# Paired mutations in an antibody Fv directed at a MerR-type regulator

The target was a MerR-type helix-turn-helix transcription regulator from Desulfonema limicola, and the sequence used may represent one domain of the protein.

Target sequence: MKKNDYGIGEVTHLTGVTIKQLRYWEEKNLIPKPERIVCGERAYRRYDEELLKLISTMKKLIDEGMTVSGASKKAQEIITDEEIKNMEVKNDA

Starting Fv: VH: EVQLVESGGGLVQPGGSLRLSCAASGFTYSSPTFHWVRQAPGKGLEWVASINLSDGSTYYADSVKGRFTISADTSKNTAYLQMNSLRAEDTAVYYCARELVLNMLVYWGQGTLVTVSS VL: DIQMTQSPSSLSASVGDRVTITCRASQSISFFLAWYQQKPGKAPKLLIYSDDTRYSGVPSRFSGSRSGTDFTLTISSLQPEDFATYYCQQYFSYPITFGQGTKVEIK

This is the structural model for those sequences.
Amino acid sequence: MKKNDYGIGEVTHLTGVTIKQLRYWEEKNLIPKPERIVCGERAYRRYDEELLKLISTMKKLIDEGMTVSGASKKAQEIITDEEIKNMEVKNDA
Amino acid sequence: EVQLVESGGGLVQPGGSLRLSCAASGFTYSSPTFHWVRQAPGKGLEWVASINLSDGSTYYADSVKGRFTISADTSKNTAYLQMNSLRAEDTAVYYCARELVLNMLVYWGQGTLVTVSS
Amino acid sequence: DIQMTQSPSSLSASVGDRVTITCRASQSISFFLAWYQQKPGKAPKLLIYSDDTRYSGVPSRFSGSRSGTDFTLTISSLQPEDFATYYCQQYFSYPITFGQGTKVEIK
């Protein structure tokens, strides 16, 4: 299993969501709480693949004109539907 | 078809140990996290432990910290729960579950019964 | 830790009744709330996620709503297959926590 966890800087690079936006989304409880890890004297946010996918999908929806709150709910639905469809396509025999 | 199959349950004395297995099949992609959720007879659902395979993170309920260890073998698509220092209150059906998105538990196994009794 | 307080613990209802089950979070979880149905001897099944979104294949008689930290599952017209135990679960943060369950019984 390869390790796929991301720091806040990596998330901003991969998604185009700014650090300020990510902190705002966390503050407003618009995404699940990212885990904190301690490195030296500081605690850093870590995002897993699932949270990254949520954030990326939210960014796309917001760019298309959706509110942040609406984007969070809709992104969950979109990702859920995609995962179900992917499972269905693979079951071909 | 997606399946989760638990095994390893049984009767054990207080202070004993058991190792549960959860074999996953039919997952073409998935959330990287396995969960163990237990249900004592006639009682509600209680989350026990999780392992996120993407980063190796493990999480435990306070009631099992220090006694239970969750692990996984990705080559076998299998998660394990090593249960040590078992107590009567650990008696439950243990379900393996996996999320589809975030910690929404969409896929569940049939459960395996663990009975801790003298 | 986020505690989920579910009520009632049980209720009796007839086919066709409107049934309402409530769940309160001890702190804000926004809309990161799921509802599950469990029949005796079976694993739970996901019904609702994101406080009000039906999972695939779930009948439209099931609906969810939120007011602050209070969440409601409603079954608009109870069917024979709906006699079961229902659980809420927050997925905002670890530790994952469930409500105590609500058993819906035939009157």
């Amino acid at each position: 299993m390869k390790k796929n966890d991301y720091g806040i800087g990596e998330v901003t690079h991969l998604t185009g969501v700014t650090i300020k936006q990510l902190r705002y989304w966390e503050e407003k409880n618009l995404i699940p709480k990212p885990e904190r890890i301690v490195c030296g004297e500081r605690a850093y946010r870590r995002y897993d693949e699932e949270l990254l996918k949520l954030i990326s999908t939210m960014k796309k929806l917001i760019d298309e004109g959706m509110t942040v709150s609406g984007a969070s709910k809709k992104a969950q639905e979109i990702i859920t539907d995609e995962e179900i469809k992917n499972m269905e396509v693979k079951n071909d025999a | 078809e997606v399946q989760l199959v638990e095994s390893g349950g049984g009767l054990v004395q207080p202070g004993g140990s058991l190792r549960l297995s959860c074999a996953a099949s039919g997952f073409t992609y998935s959330s990287p996290t396995f969960h163990w959720v237990r249900q004592a007879p006639g009682k509600g659902l209680e989350w026990v432990a999780s392992i996120n395979l993407s980063d190796g993170s493990t999480y435990y309920a306070d009631s099992v910290k220090g006694r239970f260890t969750i692990s996984a073998d990705t080559s076998k698509n299998t998660a394990y729960l090593q249960m040590n220092s078992l107590r009567a209150e650990d008696t439950a059906v243990y379900y393996c579950a996996r999320e589809l998105v975030l910690n929404m538990l969409v896929y569940w196994g049939q459960g395996t019964l663990v009975t801790v009794s003298s | 830790d986020i505690q989920m307080t579910q009520s009632p613990s049980s209720l009796s209802a007839s086919v066709g009744d409107r049934v309402t089950i409530t769940c309160r979070a001890s702190q804000s979880i926004s809309f990161f709330l799921a509802w599950y149905q469990q029949k005796p001897g079976k694993a739970p099944k996901l019904l609702i996620y994101s406080d009000d979104t039906r999972y695939s294949g779930v009948p439209s008689r099931f609906s969810g709503s939120r007011s602050g930290t209070d969440f409601t599952l409603t079954i608009s017209s109870l069917q024979p297959e709906d006699f079961a135990t229902y659980y809420c679960q927050q997925y905002f943060s670890y530790p994952i926590t469930f409500g105590q369950g609500t058993k819906v019984e035939i009157k």

The site centred on the target's N29–K33 loop, its acidic D48 and E50, and a helical surface running from S72 to K90. Binder residues carry the prefix VH or VL and are numbered sequentially along each chain. All structures and binding outcomes were predicted by computation, and none was measured. In each trial, a script applied two mutations to the best design so far, termed the incumbent.

## Trial 1: VL Y91F and VL Y94F

Carrying VL Y91F and VL Y94F, the binder was greatly impaired in predicted binding relative to the incumbent. In CDR-L3, VL Y91 had hydrogen-bonded to target Q76, while VL Y94 only grazed target E35. Both mutations removed a hydroxyl and kept the ring. Loss of the hydrogen bond was a plausible cause, but the variant could not be placed reliably and was discarded.

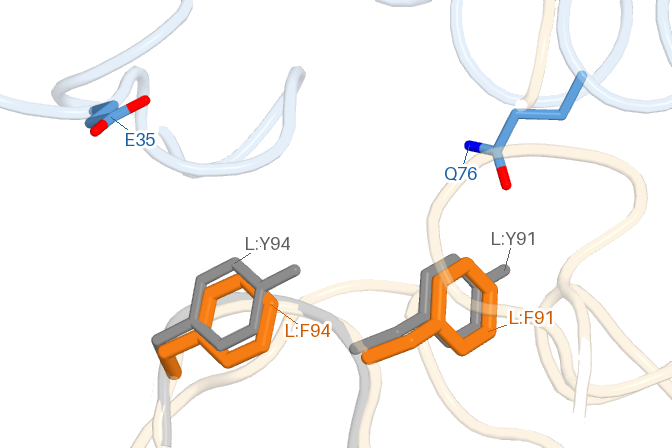
VL Y91F and VL Y94F are shown with target E35 and Q76, with old side chains gray, new ones orange and target residues blue. The close-ups each come from a single predicted structure, whose polar contacts are dashed; the text follows the consensus of the predictions, so the two can differ.

## Trial 2: VH N52L and VL F92E

Following VH N52L and VL F92E, computed affinity fell sharply from that of the incumbent, which was kept. VH N52 in CDR-H2 had hydrogen-bonded to target D48, which a leucine side chain cannot do. VL F92 in CDR-L3 had rested against target N29, P32 and K33, where glutamate would replace a nonpolar face with a charge. No dependable pose emerged to distinguish these possible costs.

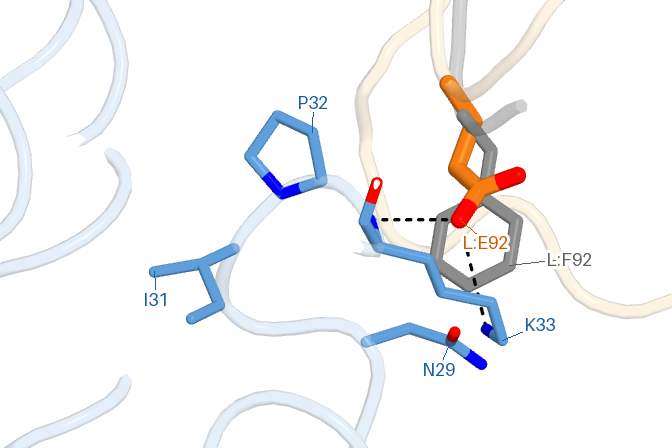
VL F92E is shown beside target N29, I31, P32 and K33.

## Trial 3: VH L100P and VL F92V

The VH L100P, VL F92V variant was predicted to bind far less tightly than the incumbent and was dropped. VH L100 in CDR-H3 had contacted target T80, E83 and I84. Proline may have distorted that CDR, and the short, β-branched valine may have fitted the target loop poorly, although the variant's placement was too uncertain to confirm either.

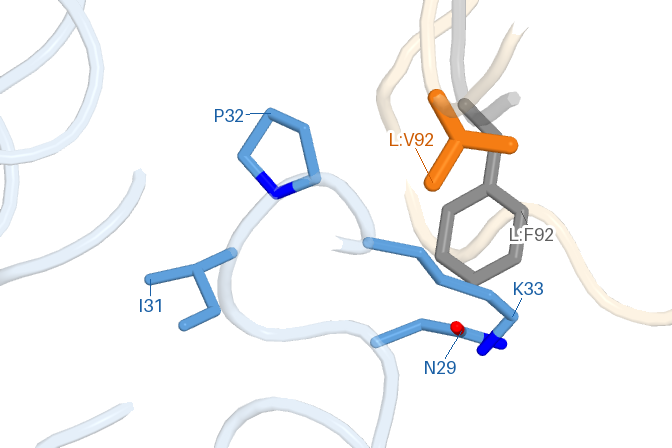
VL F92V is shown with target N29, I31, P32 and K33.

## Trial 4: VH Y29T and VH L102E

The VH Y29T and VH L102E substitutions greatly reduced modelled affinity and were not retained. VH Y29 in CDR-H1 had made no consistent contact, whereas VH L102 in CDR-H3 had lain against target P32, E50 and Q76, with a backbone hydrogen bond to E50. No reliable complex was obtained, but a partly buried carboxylate beside that target glutamate would probably be unfavorable.

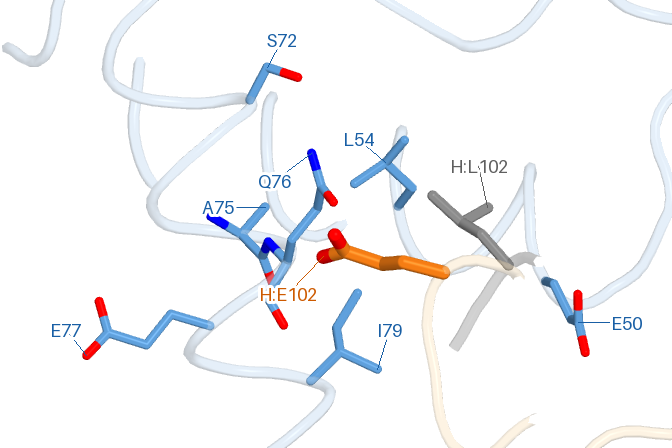
VH L102E is superimposed on the incumbent's pose, near target E50, L54, Q76 and I79.

## Trial 5: VL S56I and VL F92W

Set against the incumbent, the VL S56I, VL F92W variant was far inferior in predicted binding. VL S56 in CDR-L2 had only brushed target I84, while VL F92 had shared a backbone hydrogen bond with target K33. The larger indole may have crowded that loop, though the isoleucine could also have contributed. The variant had no well-defined pose, and the starting design remained the incumbent.

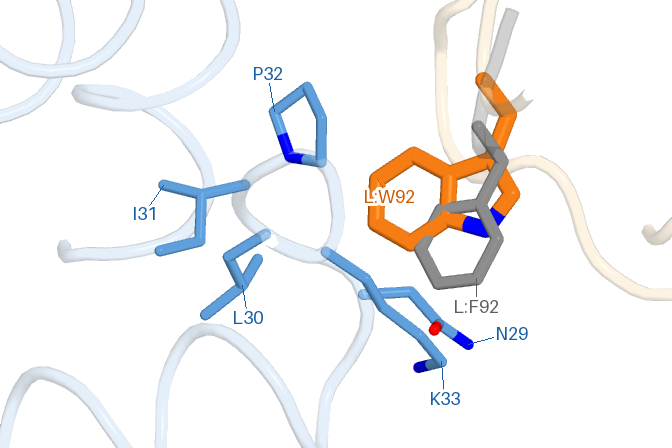
VL F92W is shown against target residues N29 through K33.

## Trial 6: VL Y49R and VL Y55L

With VL Y49R and VL Y55L, computed binding was severely impaired, and the incumbent stood. Framework residue VL Y49 had covered target Q76, E77 and T80, and VL Y55 in CDR-L2 had met target T80 and I84. Although arginine could in principle pair with target E77, no credible pose resulted. Removing both rings may have left too little surface against the helix.

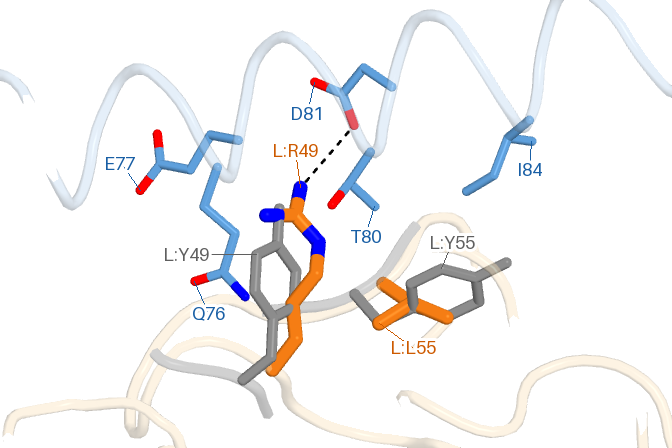
VL Y49R and VL Y55L are shown with target Q76, E77, T80, D81 and I84.

## Trial 7: VH L100V and VL F92L

Following VH L100V and VL F92L, predicted affinity increased over the incumbent's, and both mutations were carried forward. VH V100 kept target T80 and E83 but no longer reached I84. VL L92 retained only target N29, giving up P32 and K33 along with the backbone hydrogen bond. Elsewhere, VL F31 gained target S69, while losses included the hydrogen bond from VL S28 to target N29. These mostly diminished contacts did not explain the improvement.

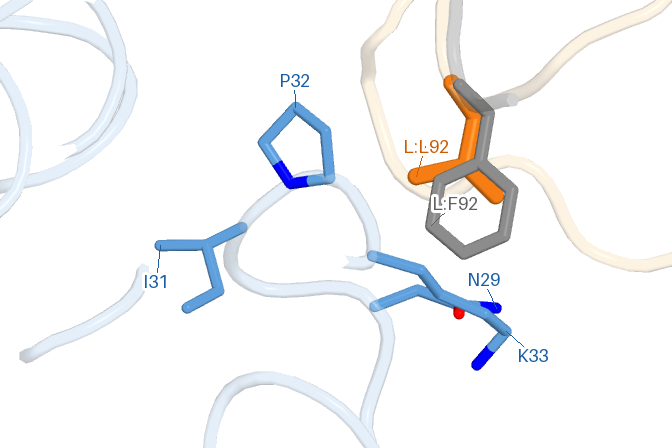
VL F92L is shown beside target N29, I31, P32 and K33.

## Trial 8: VL S30T and VL S50F

The VL S30T, VL S50F variant was modelled as binding much less tightly than the incumbent and was discarded. VL S30 in CDR-L1 had hydrogen-bonded to the backbone of target N29, and VL S50 in CDR-L2 had lightly contacted target K73 and Q76. Added bulk, particularly the phenyl ring, may have obstructed close approach, but there was no trustworthy pose to inspect.

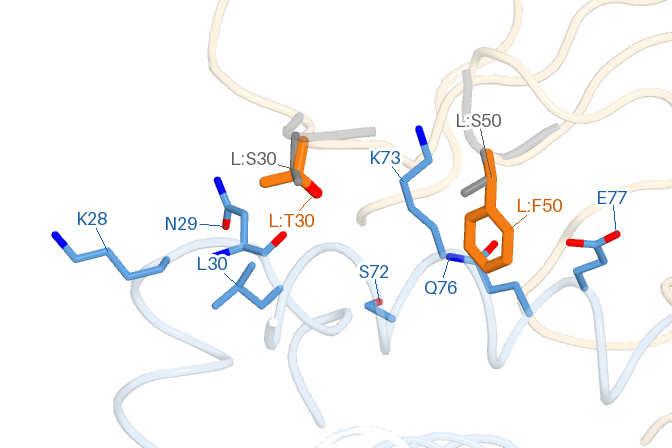
VL S50F and VL S30T are overlaid on the incumbent's pose, near target N29, L30, K73 and Q76.

## Trial 9: VL F32L and VL D52H

The VL F32L and VL D52H substitutions strongly reduced predicted affinity and were rejected. VL F32 in CDR-L1 had lain against target L30, I31 and P32, while VL D52 in CDR-L2 had formed a salt bridge with target K73. The variant could not be positioned with confidence. Leucine offers less surface and histidine lacks the negative charge, so either could have been responsible.

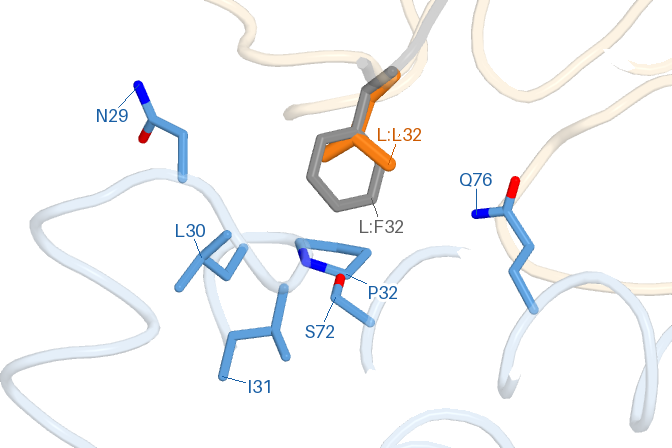
VL F32L is shown with target N29 through P32, S72 and Q76.

## Trial 10: VH S31T and VL Y55R

Compared with the incumbent, the VH S31T, VL Y55R variant was about equal in computed binding and was not adopted. In CDR-H1, VH T31 contacted target M87, where serine had only skimmed target E50. VL R55 lost the tyrosine's contacts with target T80 and I84. Either that tyrosine was dispensable here, or gains elsewhere, including VL F31 against target L30, offset its loss.

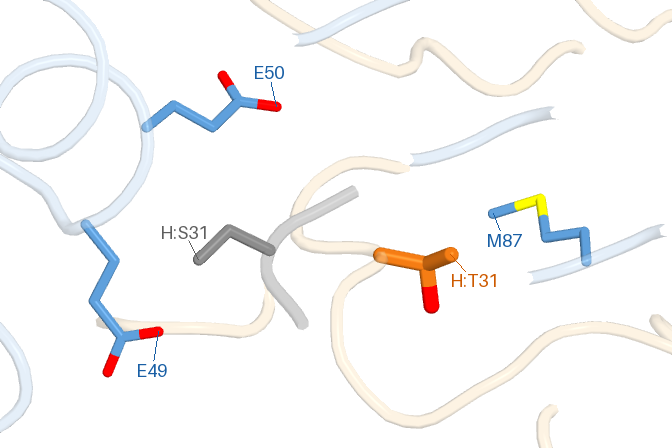
VH S31T is shown with target E49, E50 and M87.

## Trial 11: VH S31N and VL F31T

Carrying VH S31N and VL F31T, the binder improved in predicted binding and became the incumbent. VL F31 in CDR-L1 had leaned on target S69, S72 and K73. Threonine kept the K73 contact and added a hydrogen bond to target Q76, suggesting that a small hydroxyl side chain suited this polar patch. VH N31 traded a marginal contact with target E50 for one with E83.

Elsewhere, VH S57 gained a hydrogen bond to target R46, VH L102 reached target I79, and VH E99 no longer pressed against the like-charged target E50. Neither mutation could be credited alone.

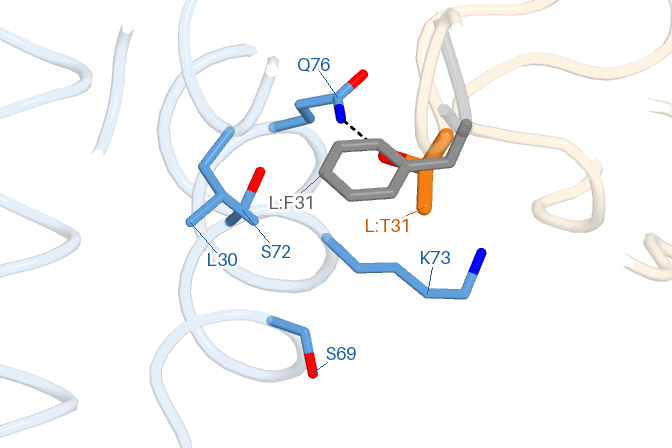
VL F31T is shown with target L30, S69, S72, K73 and Q76.

## Trial 12: VL S28D and VL F32V

After VL S28D and VL F32V, expected affinity dropped steeply from that of the incumbent, which was kept. VL S28 in CDR-L1 had hydrogen-bonded to target N29, and VL F32 had spanned target L30, I31, P32, L54 and Q76. No reliable pose was found. Valine was probably too short to fill that space, and aspartate lacked the serine's hydroxyl donor.

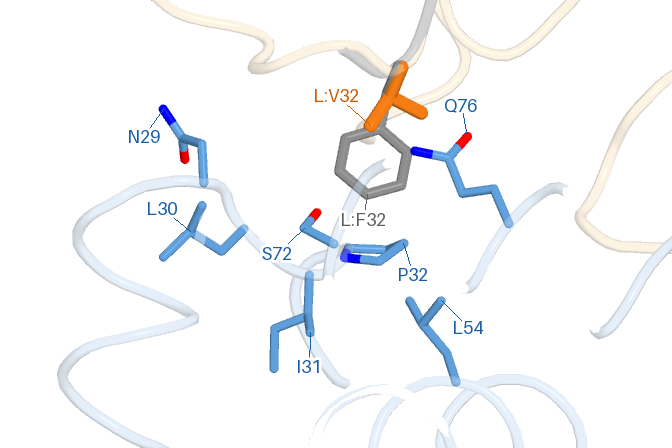
VL F32V is laid onto the incumbent's pose, among target L30, I31, P32, L54 and Q76.

## Trial 13: VL F32I and VL L92F

The VL F32I, VL L92F variant was predicted to bind far more weakly than the incumbent and was dropped. VL I32 held target I31 and P32 but lost L30, L54 and Q76. Hydrogen bonds from VL T31 to target Q76 and from VL S50 to the target K73 backbone also disappeared. VL F92 recovered its original loop contacts, which apparently could not compensate for the looser fit against the helix.

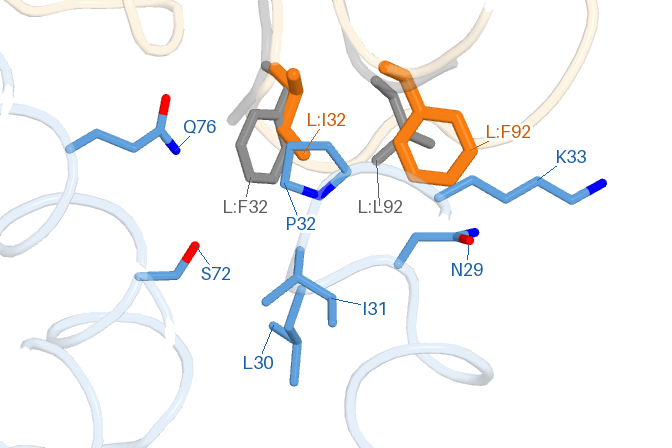
VL F32I and VL L92F are shown with target N29 through K33, S72 and Q76.

## Trial 14: VH V100H and VL F32V

The VH V100H and VL F32V substitutions greatly lowered computed affinity and were not kept. VH V100 had sat against target T80 and E83, where histidine would be bulkier and more polar. The pose was again unresolved. Sharing VL F32V with trial 12 pointed toward loss of the ring as a cause, without isolating it.

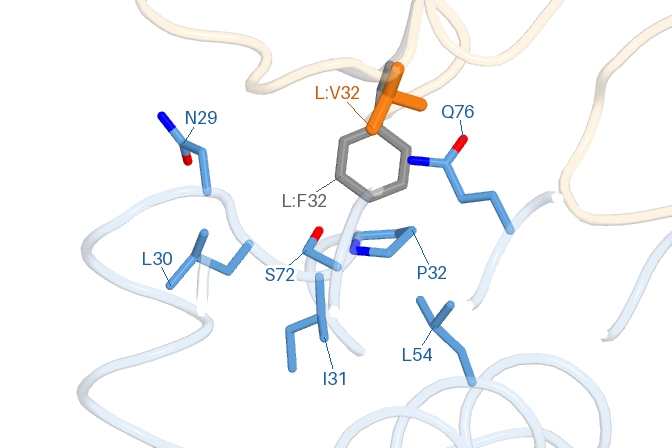
VL F32V is superimposed on the incumbent's pose, beside target N29 through P32, L54, S72 and Q76.

## Trial 15: VL S50D and VL D51Y

Set against the incumbent, the VL S50D, VL D51Y variant was far inferior in modelled binding and was discarded. In CDR-L2, VL S50 had hydrogen-bonded to target K73 and Q76, and VL D51 had formed a salt bridge with that lysine. The pair preserved net charge yet gave no dependable pose, suggesting that the carboxylate's position or the added bulk mattered.

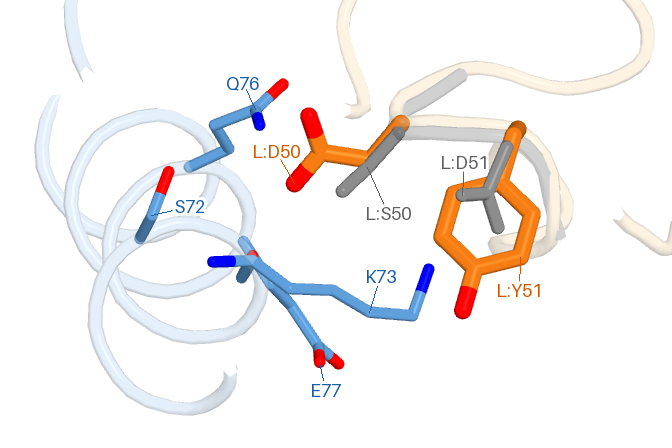
VL S50D and VL D51Y are overlaid on the incumbent's pose, with target S72, K73, Q76 and E77.

## Trial 16: VH P32D and VH L102I

With VH P32D and VH L102I, predicted binding was heavily impaired, and the incumbent stood. VH P32 in CDR-H1 had rested on target E50, whereas aspartate made no stable contact, perhaps through charge repulsion. VH I102 met target P32, E50 and L51, but lost the leucine's contacts with target L54 and I79 and its backbone hydrogen bond to E50. Altered branching may therefore have mattered too.

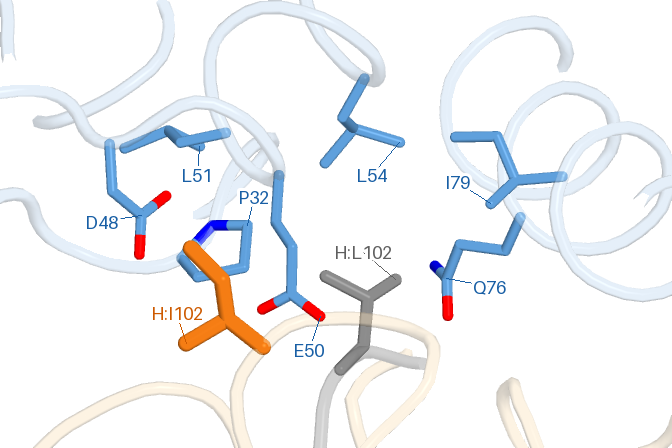
VH L102I is shown among target P32, E50, L51, L54 and I79.

## Trial 17: VH Y107W and VL L92M

Following VH Y107W and VL L92M, predicted affinity was roughly maintained, and the incumbent was retained. In CDR-H3, VH W107 contacted target M87 as tyrosine had. VL M92 extended beyond target N29 to P32 and K33, restoring the backbone hydrogen bond. Lost hydrogen bonds, including VH N52 to target D48 and VH S57 to target R46, may have cancelled that gain.

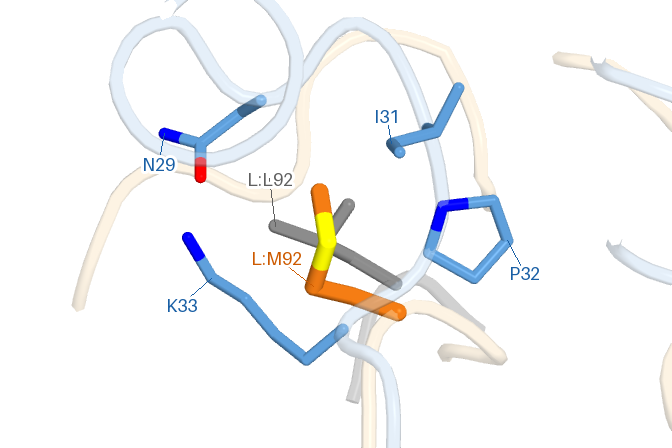
VL L92M is shown beside target N29, I31, P32 and K33.

## Final design: VH S31N, VH L100V, VL F31T and VL F92L

The best design combined the mutations of trials 7 and 11. Its predicted binding was far better than that of the starting Fv, and its interface was modelled with confidence.

Final Fv: VH: EVQLVESGGGLVQPGGSLRLSCAASGFTYSNPTFHWVRQAPGKGLEWVASINLSDGSTYYADSVKGRFTISADTSKNTAYLQMNSLRAEDTAVYYCAREVVLNMLVYWGQGTLVTVSS VL: DIQMTQSPSSLSASVGDRVTITCRASQSISTFLAWYQQKPGKAPKLLIYSDDTRYSGVPSRFSGSRSGTDFTLTISSLQPEDFATYYCQQYLSYPITFGQGTKVEIK

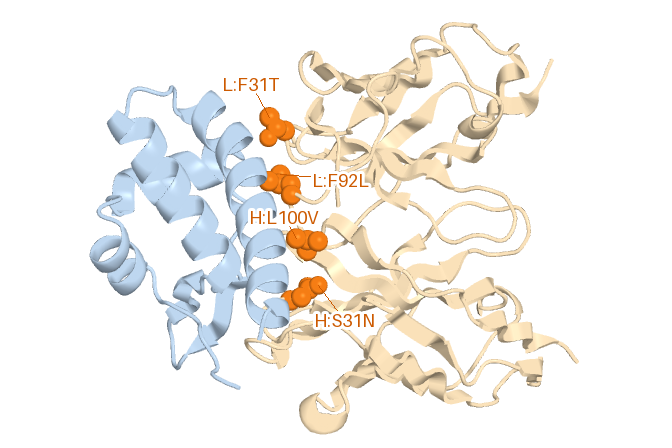
The whole final complex is shown with the target pale blue, the binder pale orange and side chains that differ from the start as orange spheres.

## What the predictions favored

Because mutations came in pairs, preferences at single positions remained inferences. The most consistent was for an aromatic ring at VL 32, bridging the target's L30–P32 segment, L54 and Q76. Every variant with a smaller aliphatic residue there fared far worse. Around target K73 and Q76, the predictions favored hydroxyls at VL T31, VL S50 and VL Y91, and carboxylates at VL D51 and VL D52. Small polar residues also served at VL S28 and VL S30, facing target N29, and at VH N52, facing target D48.

Nonpolar contact was best supplied by leucine at VH 102 against target L54 and I79, compact valine at VH 100, and leucine or methionine at VL 92, with VL Y49 retained along the helix. VH 31 and VH 107 appeared more permissive.

The predictions disfavored variants that added acids near target E50, removed a salt bridge to target K73, enlarged VL S50, placed proline or histidine at VH 100, or placed glutamate, valine or tryptophan at VL 92.